Designing a nanobody against an ester cyclase

The target, an ester cyclase from Steroidobacteraceae, has this sequence: MKQSVDVLFDSLASAWNSQNLDALCALFTPDCTYIDLAFNVTSRGHAGLRDFARHVYATLPNFYLQFPVRFGSGNQAASEWIITGTWRGDFEGADCTGRATRFTGLSRYELVDDKIRLNLDCWDFLALAKVLRPGAKVAFEPM

The starting nanobody has this sequence: EVQLVESGGGLVQAGGSLRLSCVASGITIRLRAMAWYRQPPGNERDWVATIRPFITFYADSVKGRFTVSRDNAKNTLYLQMNSLEPEDTATYYCWDNQRDIWGQGTLVTVSS

Predicted structure:
Amino acid sequence: MKQSVDVLFDSLASAWNSQNLDALCALFTPDCTYIDLAFNVTSRGHAGLRDFARHVYATLPNFYLQFPVRFGSGNQAASEWIITGTWRGDFEGADCTGRATRFTGLSRYELVDDKIRLNLDCWDFLALAKVLRPGAKVAFEPM
Amino acid sequence: EVQLVESGGGLVQAGGSLRLSCVASGITIRLRAMAWYRQPPGNERDWVATIRPFITFYADSVKGRFTVSRDNAKNTLYLQMNSLEPEDTATYYCWDNQRDIWGQGTLVTVSS
Repeated sequence: MKQSVDVLFDSLASAWNSQNLDALCALFTPDCTYIDLAFNVTSRGHAGLRDFARHVYATLPNFYLQFPVRFGSGNQAASEWIITGTWRGDFEGADCTGRATRFTGLSRYELVDDKIRLNLDCWDFLALAKVLRPGAKVAFEPM
Repeated sequence: EVQLVESGGGLVQAGGSLRLSCVASGITIRLRAMAWYRQPPGNERDWVATIRPFITFYADSVKGRFTVSRDNAKNTLYLQMNSLEPEDTATYYCWDNQRDIWGQGTLVTVSS
């Protein structure tokens, strides 16, 4: 029986994929926090969430999100997701427009009254960088 | 204590250039999402540019004229402003996403 977890993730995928920001924000509490650990971005409330989503769509106009693995227990949920799309714009100083992308990640969610209070995305940024800038090197400098 | 301090504002003629600096203390700016905003006289604060690891974004009104960058060794965020127009007159603010903190601002006045 895939009732409440599937309803949550089907709604979330539908909102993201339709690029309907009102539908997306409706799934979140007004005081929500959306954290993307790979981009190192924290987005606060519905206003912050709208801004984050607009930046995502600016780079992936044909953004498509799937949730192949889903878990839920009480007020907590987790997912494995897949995002595909065609990149638009610069990446690391080069125009990467038109490059097909596919990247995966894991996310953790905390719910209040069946709405998302916390969304925390964790994914491998190097997977995206390798697709967009094959052969580019990553250097770590002493602090 | 965490602080962001902007500098480099001033009076410049239309068509001129300025480079704004935002020196951070109490945080290390490496790999942080940070942004520049501006508040024209008598108006609301407007987004100008955002820098994330490896990705930058610009408002349409400044794209091609302004460049955001950072120098990790100096812990400083920059905004290079070229081809300035009178409409760019504003107080410019540096913002750090993770701490949700703002600098005091630096005034840029572009004369026609």

Residues are numbered sequentially along each chain, not by an antibody convention. The site on the target spans a stretch from Phe39 to Arg44, a helix bearing His55 and Thr59, and a largely aromatic patch around Trp87, Phe91 and Phe125. The nanobody meets it with all three binding loops, CDR1, CDR2 and CDR3. Every structure and outcome here is computed by a model, so the effects are plausible but untested. Each round alters the parent sequence, meaning the best design so far.

1. What happens with serine in place of Ala33, tyrosine in place of Arg52 and serine in place of Arg99? In CDR1, Ala33 grazes the target's Asn40 and Val41; in CDR2, Arg52 lies against Val41 and His55; in CDR3, Arg99 skims Arg44. Predicted affinity is much higher, and this becomes the parent sequence. Ser33 hydrogen-bonds to the target backbone at Phe39 and Asn40, Tyr52 adds contact with Phe39, and Ser99 stays peripheral. This round alone cannot apportion the credit.

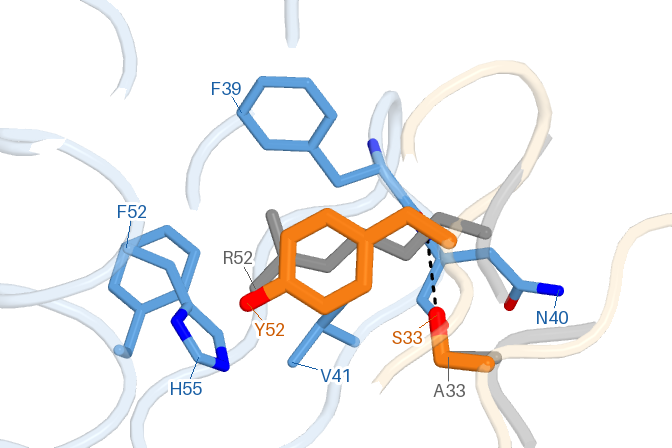
Tyrosine in place of Arg52 and serine in place of Ala33 near target Phe39, Asn40, Val41 and His55, with old side chains gray, new ones orange and target residues blue. Dashes in these pictures mark polar contacts in a single prediction; the description keeps to bonds found in a majority of the models.

2. How does the binder fare with isoleucine in place of Arg30, leucine in place of Ser33 and tryptophan in place of Phe57? Arg30 touches the target's Glu141 and Met143, Ser33 makes its backbone bonds, and Phe57 rests on the target helix. The predicted effect is strongly negative. The model finds no reliable placement for this variant, so contacts cannot explain the loss.

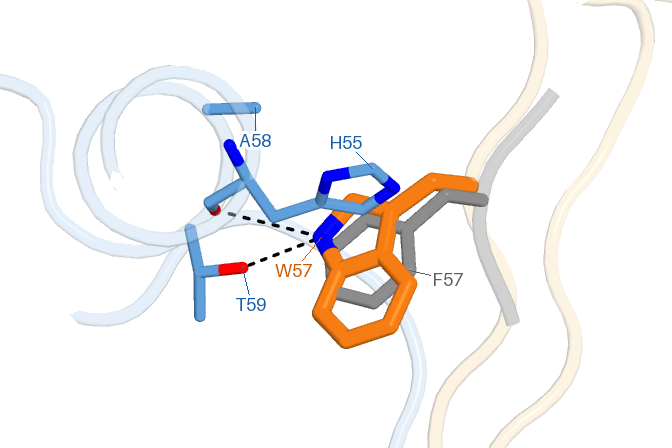
Tryptophan in place of Phe57, beside target His55, Ala58 and Thr59.

3. What about isoleucine in place of Arg30, glycine in place of Leu31 and histidine in place of Tyr52? Arg30 reaches the target's Glu141 and Met143, the Leu31 backbone bonds to Asn40, and Tyr52 covers Phe39, Val41 and His55. The modelled interaction gets much weaker, again with an uncertain binding position. Both this round and the last remove Arg30, but neither isolates it.

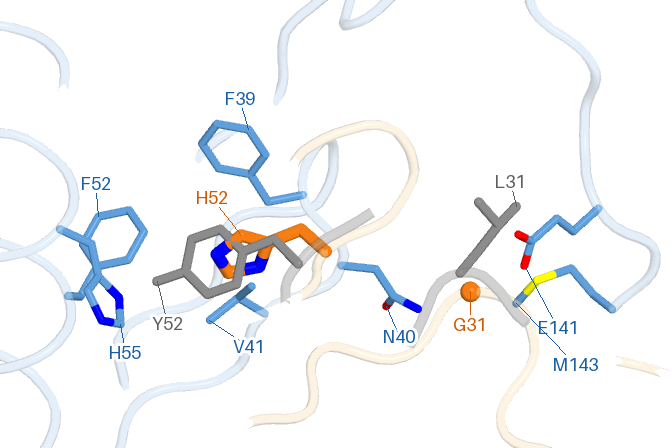
Histidine in place of Tyr52 and glycine in place of Leu31, with target Phe39, Asn40, Val41, His55 and Met143.

4. What follows from tyrosine in place of Ser33, alanine in place of Phe54 and aspartate in place of Gln98? Ser33 bonds to the target backbone, Phe54 nestles against target Phe91, Glu92 and Phe125, and the Gln98 backbone bonds to Arg44. Predicted affinity is far lower. Tyr33 now touches Val41 and bonds to His55, while Ala54 and Asp98 keep their predecessors' partners. The contacts leave the drop unexplained, though alanine presumably buries less surface than phenylalanine.

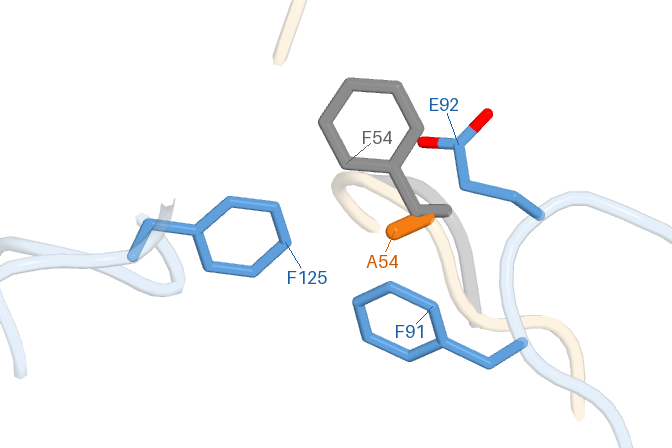
Alanine in place of Phe54, facing target Phe91, Glu92 and Phe125.

5. What does phenylalanine do in place of Ile55? This CDR2 residue sits among the target's Phe39, Trp87 and Phe91. The modelled interaction gets much weaker. The new ring touches Phe39 and Phe125 but loses Trp87 and Phe91, while binder Tyr52 gives up Phe39 and bonds to His55. The pocket probably fits a compact, branched side chain better than a broad ring.

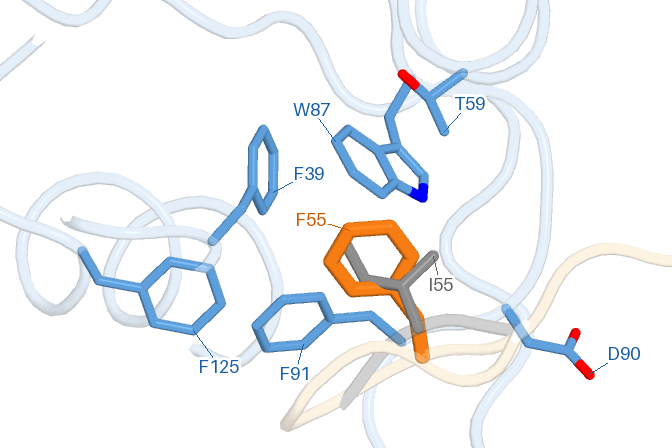
Phenylalanine in place of Ile55, among target Phe39, Trp87, Phe91 and Phe125.

6. What comes of alanine in place of Ser33, restoring the starting residue? The serine hydrogen-bonds to the target backbone at Phe39 and Asn40. The predicted effect is positive, and the parent sequence takes the substitution. Ala33 only brushes Asn40 and Val41, while binder Gln98 gains a hydrogen bond to Asn40. Perhaps the serine's bonds do not repay the cost of stripping water from its hydroxyl.

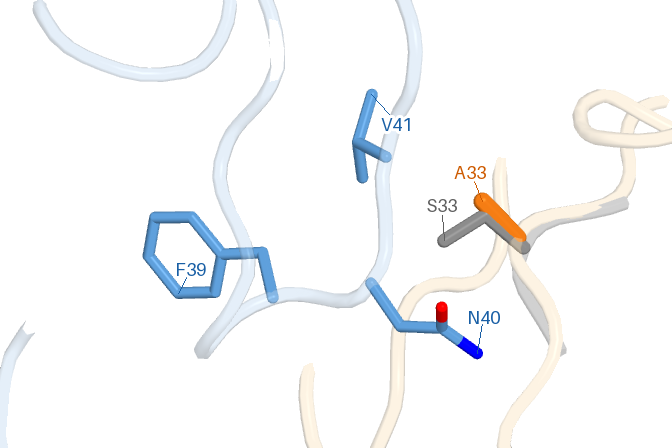
Alanine in place of Ser33, near target Phe39, Asn40 and Val41.

7. And what of another reversal, arginine in place of Tyr52? The tyrosine lies across the target's Phe39, Val41 and His55. Predicted affinity is much lower. Arginine retains Val41 and His55, but both it and the binder's Pro53 are now out of contact with Phe39. This largely nonpolar surface seems to prefer a ring to a charge, suggesting that tyrosine drove much of the first round's gain.

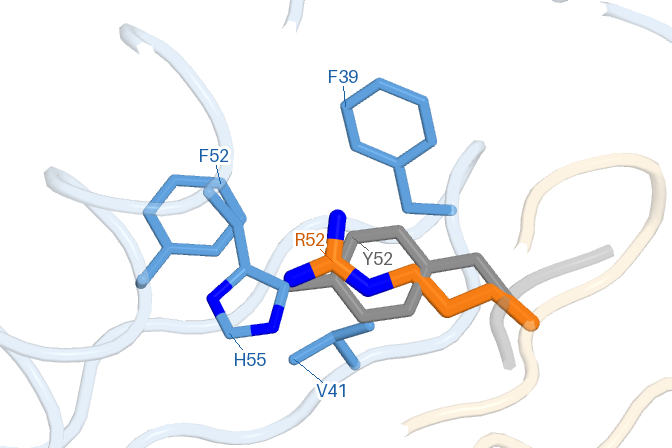
Arginine in place of Tyr52, with target Phe39, Val41, Phe52 and His55.

8. How does CDR3 respond to aspartate in place of Asn97, leucine in place of Ser99 and threonine in place of Asp100? Asn97 touches the target's Val41 and Thr42 and bonds to Thr42 and Arg44; Ser99 skims Arg44, and Asp100 leans on it. The modelled interaction gets far weaker. Asp97 keeps only the bond to the Thr42 backbone, Leu99 has no lasting contact, and Thr100 just grazes Arg44. Binder Gln98 also loses its bond to Asn40. Together, the substitutions appear to loosen the loop from the target strand.

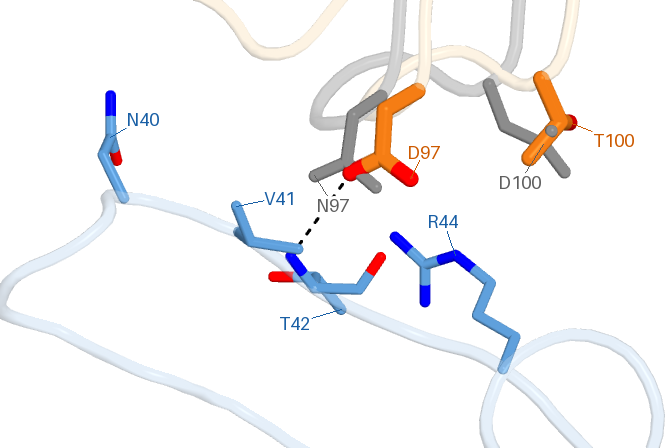
Aspartate in place of Asn97 and threonine in place of Asp100, along target Asn40, Val41, Thr42 and Arg44.

9. What happens to CDR2 with phenylalanine in place of Tyr52, leucine in place of Phe54 and tyrosine in place of Phe57? The old rings rest, respectively, around target Val41, against Phe91 and Phe125, and on the helix. The predicted effect is strongly negative. The model cannot settle on a complex, so the cause is unclear, although each substitution looks conservative.

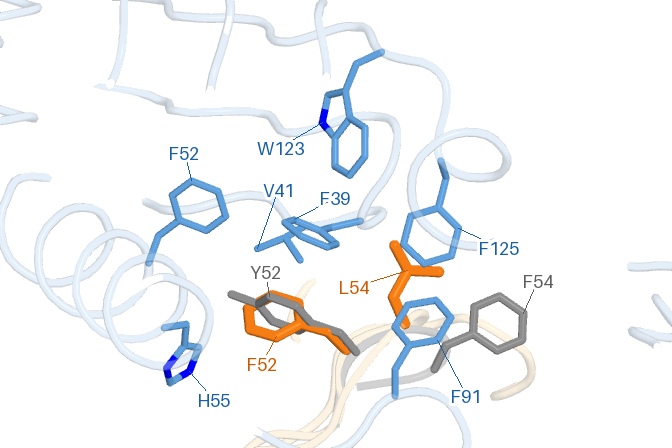
Leucine in place of Phe54 and phenylalanine in place of Tyr52, laid onto the earlier design's pose near target Phe39, Val41, Phe91 and Phe125.

10. What about histidine in place of Thr50, leucine in place of Pro53 and histidine in place of Gln98? Thr50 touches and bonds to target His55, Pro53 meets Phe39, and Gln98 bonds to Asn40 and Arg44. Predicted affinity is far lower. His50 keeps the threonine's contacts and Leu53 adds Phe125, but binder Phe54 loses Phe91 and His98 lacks the Asn40 bond. A reshaped CDR2, the missing bond or both may be responsible.

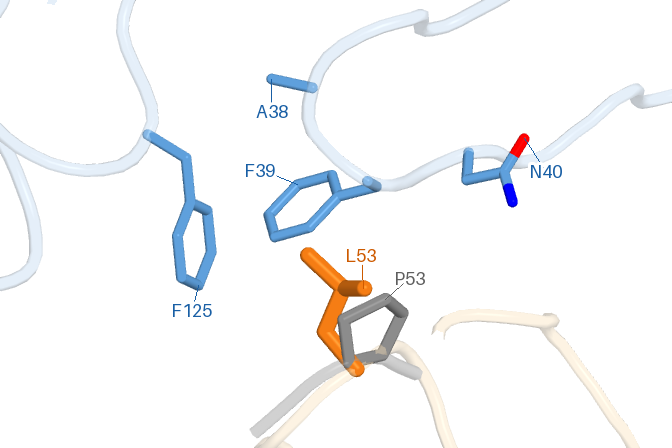
Leucine in place of Pro53, near target Ala38, Phe39, Asn40 and Phe125.

11. What does glutamine do in place of Thr50, with nothing else changed? The threonine sits against the target's His55 and hydrogen-bonds to it. The modelled interaction gets weaker. Gln50 still touches His55, but the hydrogen bond passes to binder Tyr52. The short threonine probably positions its polar group better than the longer, more flexible glutamine.

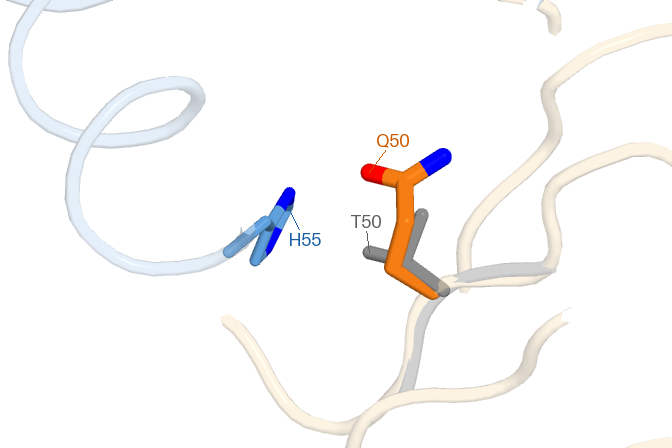
Glutamine in place of Thr50, beside target His55.

12. What results from tryptophan in place of Tyr52? The tyrosine spans the target's Phe39, Val41 and His55. Predicted affinity is higher, and the variant becomes the parent sequence. Tryptophan keeps those neighbors and also reaches the target's own Phe52. Its larger ring system likely fills this nonpolar space more completely.

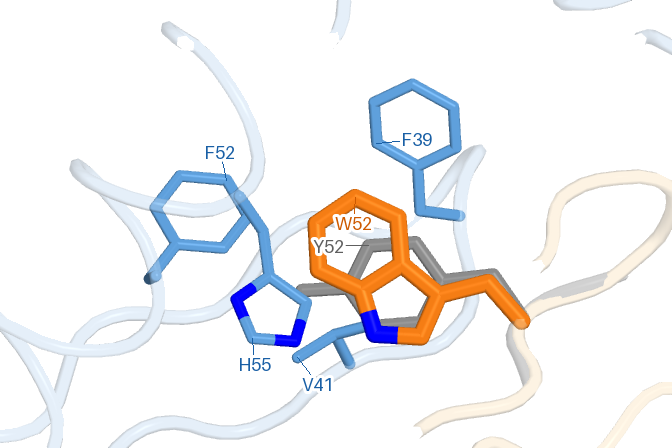
Tryptophan in place of Tyr52, with target Phe39, Val41, Phe52 and His55.

13. How does leucine fare in place of Trp52? The tryptophan contacts target Phe39, Val41, Phe52 and His55. The predicted effect is strongly negative. Leucine reaches only Phe39 and Val41, and binder Gln98 loses bonds to Thr42 and the Asn40 backbone. Being hydrophobic is apparently not enough here; size and a flat face seem to matter too.

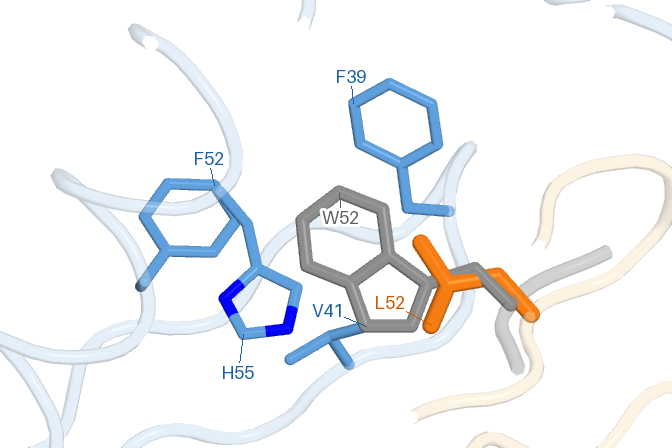
Leucine in place of Trp52, with target Phe39, Val41, Phe52 and His55.

14. What happens with asparagine in place of Asp100? This CDR3 aspartate lies against the target's Arg44. Predicted affinity is essentially unchanged, and the parent sequence stays as it is. The similarly shaped asparagine makes the same contact, so the negative charge seems to contribute little.

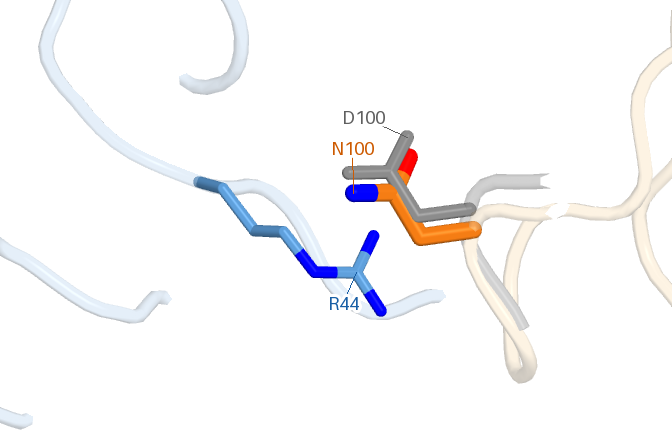
Asparagine in place of Asp100, beside target Arg44.

15. What follows from glycine in place of Arg30, lysine in place of Phe54 and lysine in place of Phe57? Arg30 forms a salt bridge with target Glu141 and touches Met143, Phe54 meets Phe91, Glu92 and Phe125, and Phe57 rests on the helix. The modelled interaction gets much weaker. Lys54 adds a salt bridge to Glu92 and Lys57 bonds to Thr59, but Gly30 loses the arginine's hold and binder Gln98 loses bonds to Asn40 and Thr42. The new polar contacts probably cannot make up for the lost arginine and rings.

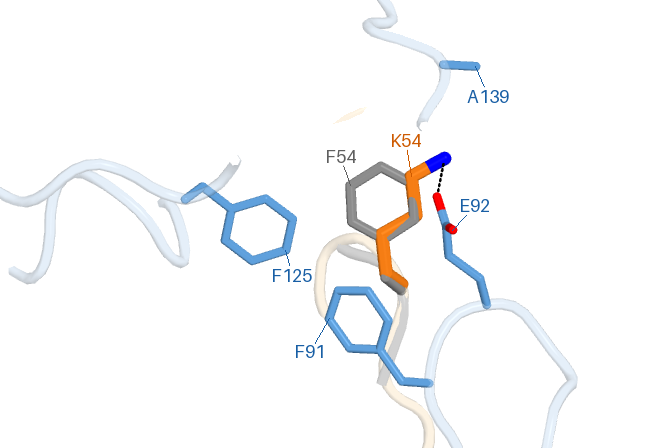
Lysine in place of Phe54, near target Phe91, Glu92 and Phe125.

The best design comes from round 12 and carries tryptophan in place of Arg52 and serine in place of Arg99, the latter never tested alone. Its interface is modelled with confidence, and its predicted affinity is far higher than the starting design's.

Its sequence is: EVQLVESGGGLVQAGGSLRLSCVASGITIRLRAMAWYRQPPGNERDWVATIWPFITFYADSVKGRFTVSRDNAKNTLYLQMNSLEPEDTATYYCWDNQSDIWGQGTLVTVSS

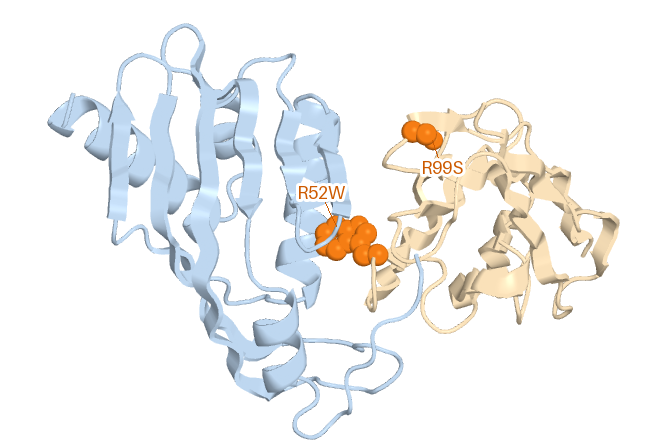
The final complex, with the target pale blue, the binder pale orange and the side chains that differ from the start as orange spheres.

The predictions favor an interface centered on CDR2. Binder position 52 does best with a large aromatic side chain that spans target Phe39, Val41, Phe52 and His55. Position 55 prefers branched isoleucine among target Phe39, Trp87 and Phe91, and position 50 suits a short threonine that bonds to target His55. In CDR1, alanine beats serine at 33, despite the serine's hydrogen bonds.

Binder Arg30, Pro53, Phe54 and Phe57 also look worth keeping, as do Asn97 and Gln98, whose amides bond along the target strand, although these were only changed in combinations. Position 100 accepts aspartate or asparagine. The predictions disfavor arginine or leucine at 52, phenylalanine at 55, glutamine at 50 and changing several contact residues at once.